Engineer: The target is a zinc finger CGNR domain-containing protein from Alphaproteobacteria.

Target sequence: MIRADLCLEFANTRYWRGQPTPTETLNGPEDLAAWSSANGGPKAAKPLASPEFDRAIELRELIHRLFDTHAQGKAPPVRDIEALNQALAMAPARTTLHRERTGYSWDVDFKSGTALALLAPVLWSAGDLLAGPRLDRVRRCANPECGWVFLDDSRAGKRRWCSMQSCGNRAKAKRHYHKSREG

Starting minibinder: MSIKELVEKFLAATSSEEMTSIAREIVEKFGDHEARRELSKQMKKYGDKKKKKRAIFIYLVYKIKRELQ

The predicted pose of the binder on its target:
Amino acid sequence: MIRADLCLEFANTRYWRGQPTPTETLNGPEDLAAWSSANGGPKAAKPLASPEFDRAIELRELIHRLFDTHAQGKAPPVRDIEALNQALAMAPARTTLHRERTGYSWDVDFKSGTALALLAPVLWSAGDLLAGPRLDRVRRCANPECGWVFLDDSRAGKRRWCSMQSCGNRAKAKRHYHKSREG
Amino acid sequence: MSIKELVEKFLAATSSEEMTSIAREIVEKFGDHEARRELSKQMKKYGDKKKKKRAIFIYLVYKIKRELQ
């Protein structure tokens, strides 16, 4: 099963985007393969060759740009929508279901060894999120240094932080610091 | 133990069980943002030498993150 926010999780593999020197976590094809494996990517996928790894990183930045622009209340550039359309058209389609013990999953044909094949579930997630009713719940993290985008699945629809464990707690600690200095 | 010390121990660890235990402590105590930032900082001194360990850290952090959600 493809998580609704899988594409946002991929976009968020680059950390602290609002800082002068963001933290890159995908520094080679082996890192991307590990991320893919942990997030339900194609089984038995091997690390991509270098040009395809570079393509995967370009796709990540496209996806982040699309959702970050939307989360700011702006329309994404037409060329970015067109790039996503072309990627979806060239990626493996959702044509084959595999029976699991507790349901079904989509098979991905990874014969080509391409970024598009590896990231097909990510591209499907992006298309589904953009075309679906939950697009208006995509938010920018309120921490200006973070730069992450997330799907707000909270009951009130007013989530401000990508996670309470990190940016939420950071805001809480900053508030206590200022309060103790004033007090 | 500080996050710096824990990431150092992760990079020195030689068993799957040890790596998993350390990664869990890092994520539970400090969260994934700080874990990834500290790993990135320490990896600067290794170049390509520990790239497999870096990939294992990525895998474990995402697995543990999902367990905590």

Analyst: All structures and outcomes here are computed, with nothing measured in a lab.

Engineer: The first trial is I58Y+Y59V on the binder. What happens?

Analyst: Predicted affinity falls sharply. Binder I58 originally rests against target D31, A34 and W35, and Y59 against target S37 and A38. The variant has no reliable pose. Tyrosine may crowd the first site, or valine underfill the second.

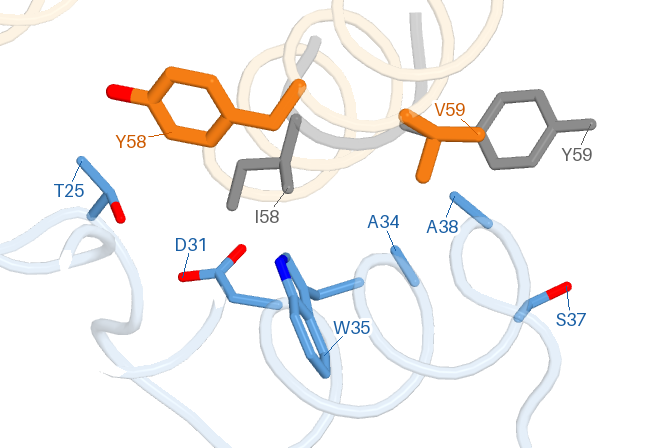
I58Y+Y59V near target D31, A34, W35, S37 and A38, with old side chains gray, new ones orange and target residues blue. In every panel, a dashed line is a polar contact in that particular model; the text counts only contacts that most of the models share.

Engineer: What about R54E+R66A?

Analyst: The pair is expected to hurt badly, and its placement is uncertain. Binder R54 forms salt bridges with target E30 and D31, which glutamate would probably repel. R66A removes a positive charge beside target R3, but its own effect cannot be separated.

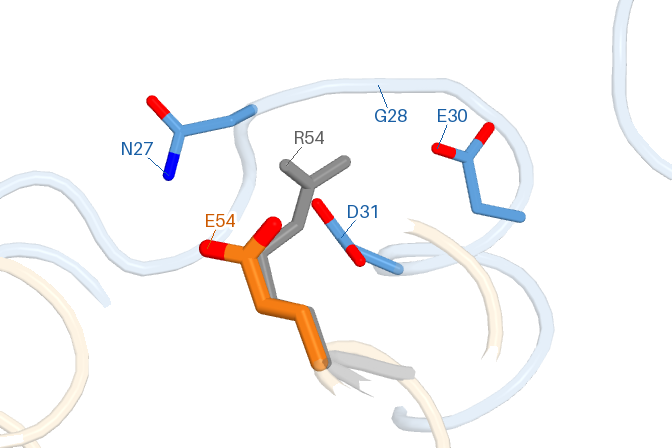
R54E overlaid on the earlier pose, beside target E30 and D31.

Engineer: And R36I+I58K?

Analyst: Predicted affinity drops steeply. Binder I36 keeps arginine's contacts with target Y15 and T25 and adds T23. K58 leaves target A34 and W35 for hydrogen bonds to T25 and N27 and a salt bridge with D31, while binder R54 loses its bridge to E30. The new polar contacts may not repay those losses.

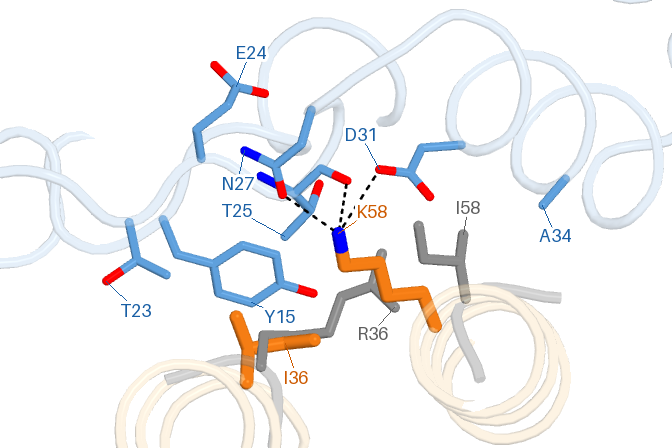
R36I+I58K among target Y15, T23, T25, N27, D31 and A34.

Engineer: How does R36D do alone?

Analyst: It is expected to hurt greatly, leaving no dependable pose. Arginine lies against target Y15 and T25, and a short, charged aspartate probably covers that surface poorly.

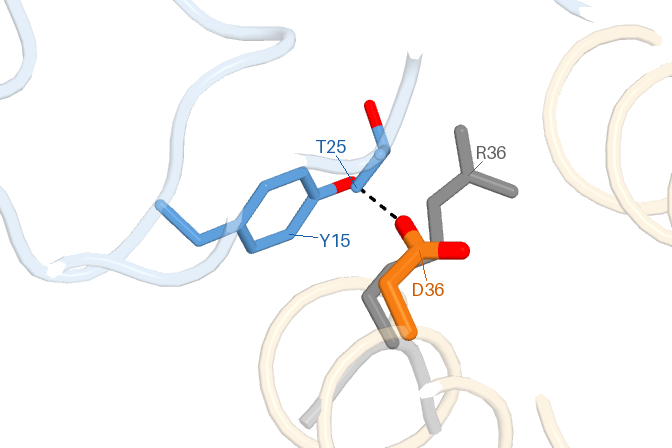
R36D beside target Y15 and T25.

Engineer: What does R37F+I56L do?

Analyst: Predicted affinity rises, making this the running best. Binder R37 touches target W16 and hydrogen-bonds to Q19; F37 trades that bond for packing across Y15, W16 and T23. Residue 56 has no consistent target contact in either form. Aromatic packing is the likelier cause, though the edits are not separated.

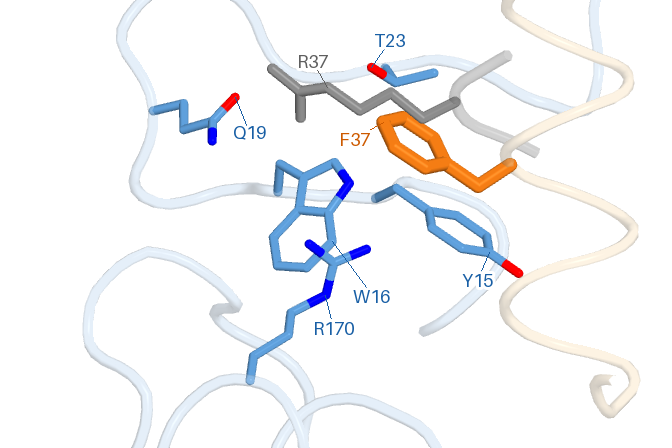
R37F with target Y15, W16, Q19 and T23.

Engineer: With those carried forward, what about K65H?

Analyst: This edit is expected to hurt. Binder K65 forms a salt bridge with target E9, whereas the shorter, mostly neutral histidine makes no lasting contact. Binder R66 also leaves target R3. The lost charge pair probably matters.

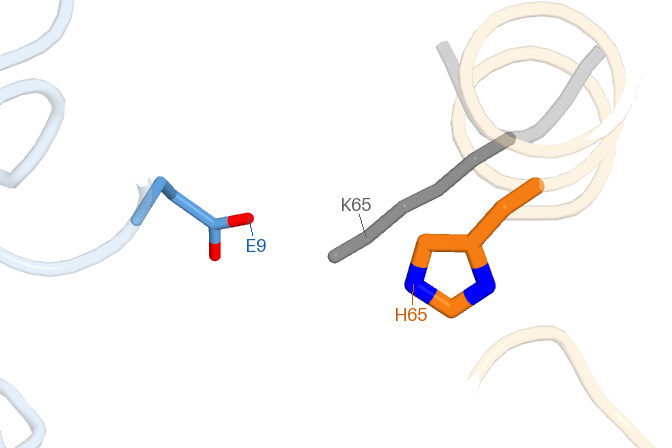
K65H beside target E9.

Engineer: And Y59Q+K63W?

Analyst: Predicted affinity falls a long way. Binder Q59 touches target A34 instead of tyrosine's S37 and A38. W63 touches target A38 just as lysine does, gaining no partner for its bulk. Losing the tyrosine's broad face could explain the fall, but either edit may contribute.

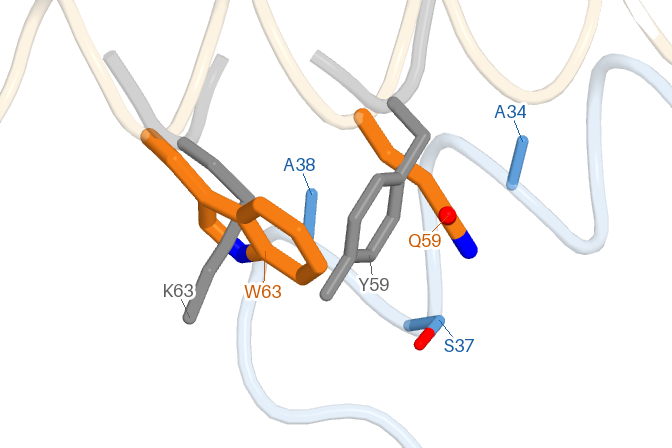
Y59Q+K63W against target A34, S37 and A38.

Engineer: How does D32E+R36K fare?

Analyst: It is expected to hurt considerably, conservative as both edits are. Binder K36 preserves arginine's packing and hydrogen bond with target Y15. D32 only grazes Y15, but the longer E32 comes near target E9, suggesting repulsion. Binder H33 also loses its packing against target S166.

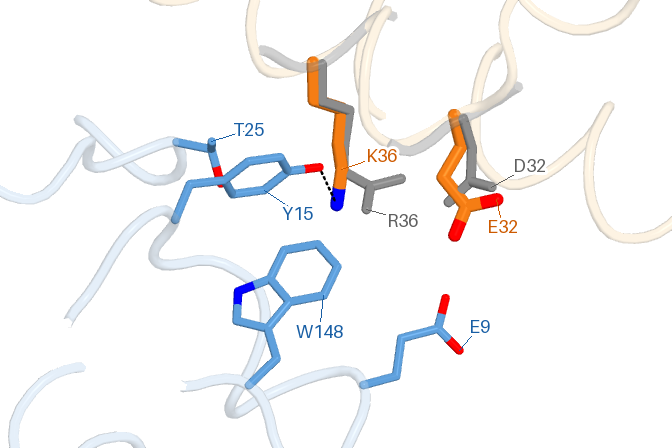
D32E+R36K near target E9, Y15, T25 and W148.

Engineer: What about G31F+I58Q?

Analyst: There is a large fall in predicted affinity, with no trustworthy pose. Binder G31 sits in a loop, just brushing target Q165, and phenylalanine might strain that turn. Glutamine puts a polar group where I58 meets target A34 and W35. Either could be responsible.

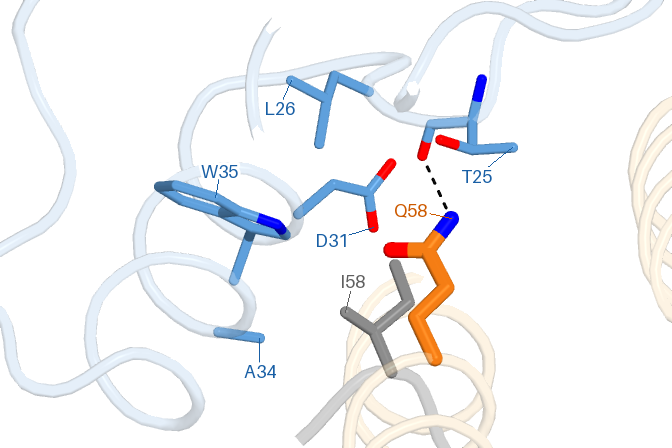
I58Q near target D31, A34 and W35.

Engineer: And R36H?

Analyst: Predicted affinity rises, and this becomes the running best. Histidine gives up arginine's hydrogen bond to target Y15 but packs against both Y15 and T25. Binder D32 now hydrogen-bonds to Y15 and H33 touches target W16, although F37 loses Y15 and T23. A compact, largely uncharged side chain seems to suit this spot.

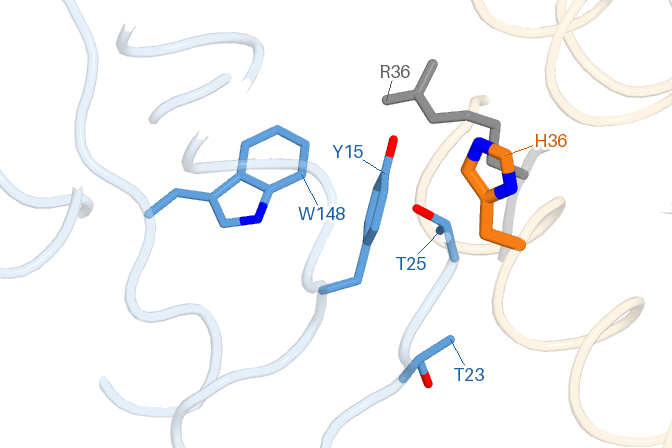
R36H with target Y15, T23 and T25.

Engineer: From there, what does D32P+H36F do?

Analyst: It is expected to help, so both edits join the running best. Binder P32 keeps aspartate's contact with target Y15 without the hydrogen bond, and F36 covers Y15 and T25 as histidine does. Binder H33 gains a backbone hydrogen bond to target W16. Proline may steady the start of the binder's third helix, and phenylalanine offers a more nonpolar face, but neither can be credited alone.

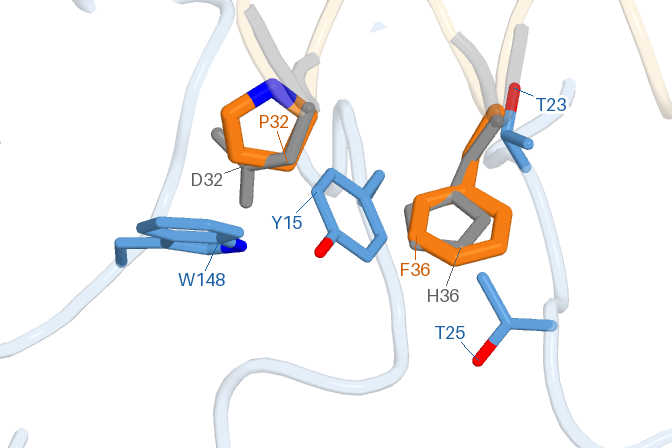
D32P+H36F around target Y15, T23 and T25.

Engineer: How about K29L+I58K?

Analyst: Predicted affinity falls heavily. Binder K29 hardly reaches target Q165, and leucine finds no stable partner. K58 again abandons target A34 and W35 for polar contacts with T25, N27 and D31. Binder F37 also loses target W16, and H33 its hydrogen bond to S166. The repeated pattern points toward the lysine, though it never appears alone.

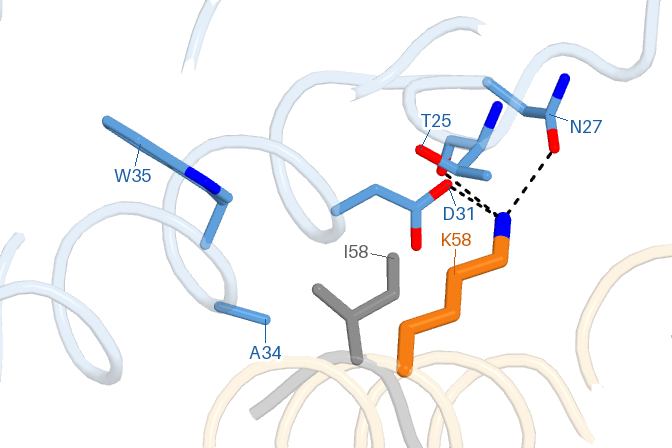
I58K among target T25, N27, D31, A34 and W35.

Engineer: And K29Q+F36I?

Analyst: Predicted affinity is about unchanged, and the running best stands. Binder Q29 loses lysine's faint contact with target Q165, while I36 packs against target Y15 and T25 as phenylalanine does. A ring therefore seems unnecessary at 36, which casts more suspicion on I58K in the earlier R36I+I58K trial.

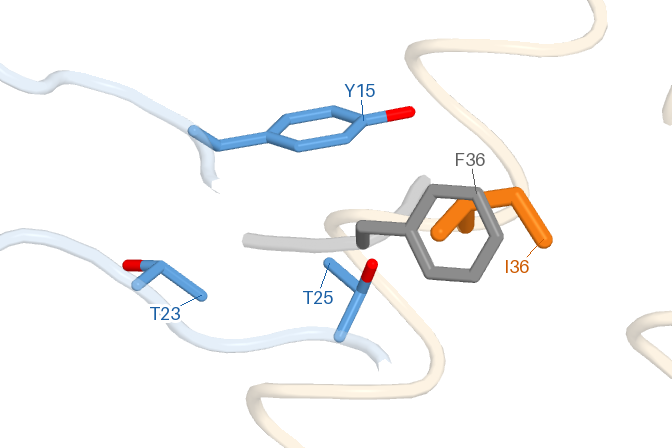
F36I beside target Y15, T23 and T25.

Engineer: What happens with H33T+R54K?

Analyst: The pair is expected to hurt severely. Binder T33 still touches target Y15, W16 and S166, but lacks histidine's contact with W148 and its hydrogen bonds to W16 and S166. K54 keeps the salt bridge to target D31 and adds a hydrogen bond to N27, but loses E30. Either loss could account for it.

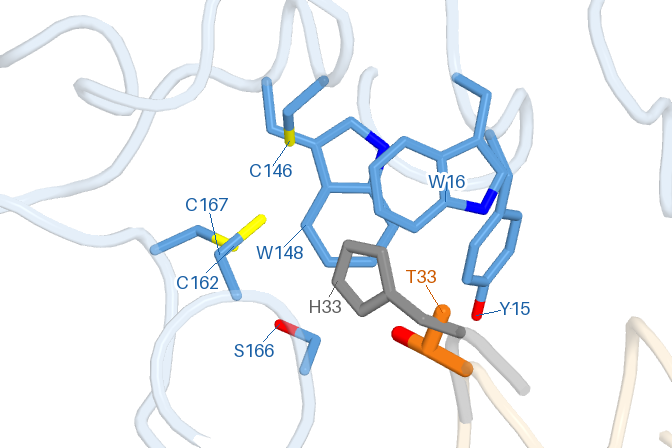
H33T among target Y15, W16, W148 and S166.

Engineer: And F37Y+Y62W?

Analyst: Predicted affinity falls. Binder Y37 retains target W16 and adds T23. W62 keeps target W35 and reaches E9, but loses tyrosine's hydrogen bond to Y15. Binder P32 also leaves Y15, and H33 loses its backbone bond to W16. Those losses may outweigh the added packing.

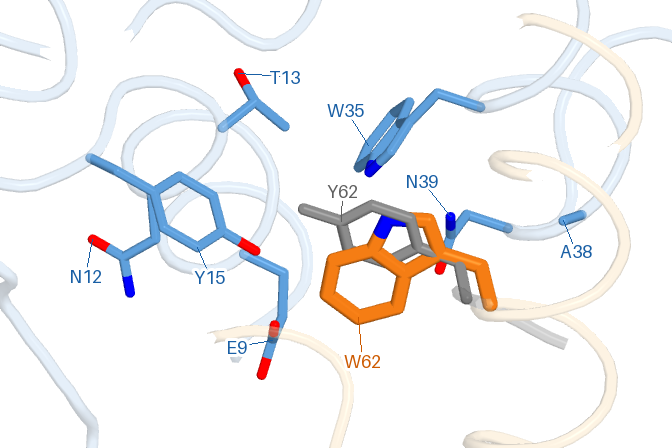
Y62W near target E9, Y15 and W35.

Engineer: Which design is best overall?

Analyst: The one carrying D32P+R36F+R37F+I56L. Its predicted affinity is far above the starting design's, and its interface is modelled with confidence.

Final sequence: MSIKELVEKFLAATSSEEMTSIAREIVEKFGPHEAFFELSKQMKKYGDKKKKKRALFIYLVYKIKRELQ

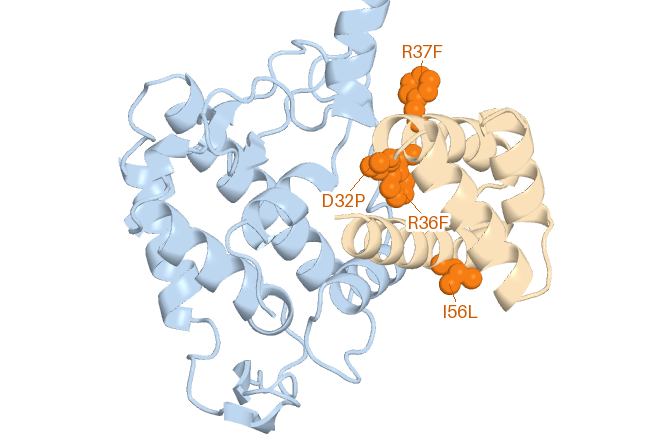
The final complex, with the target pale blue, the binder pale orange and side chains that differ from the start as orange spheres.

Engineer: What does this target want from a binder?

Analyst: The predictions favor two helices covering two patches. On the binder's third helix, they favor P32, a neutral ring or isoleucine at 36, and F37, over target Y15, T25 and W16. Binder H33 sits among target Y15, W16, W148 and S166, supplying both packing and hydrogen bonds.

On the fourth helix, they favor nonpolar I58 against target A34 and W35, Y59 over S37 and A38, and Y62 between W35 and Y15. Positive charges flank these, with binder R54 meeting target E30 and D31, and K65 meeting E9.

They disfavor aspartate at binder position 36 and histidine at 65. With less certainty, because the edits come in pairs, they also argue against glutamate at 32 or 54, polar or bulky replacements at 58, smaller side chains at 33 or 59, and tryptophan at 62.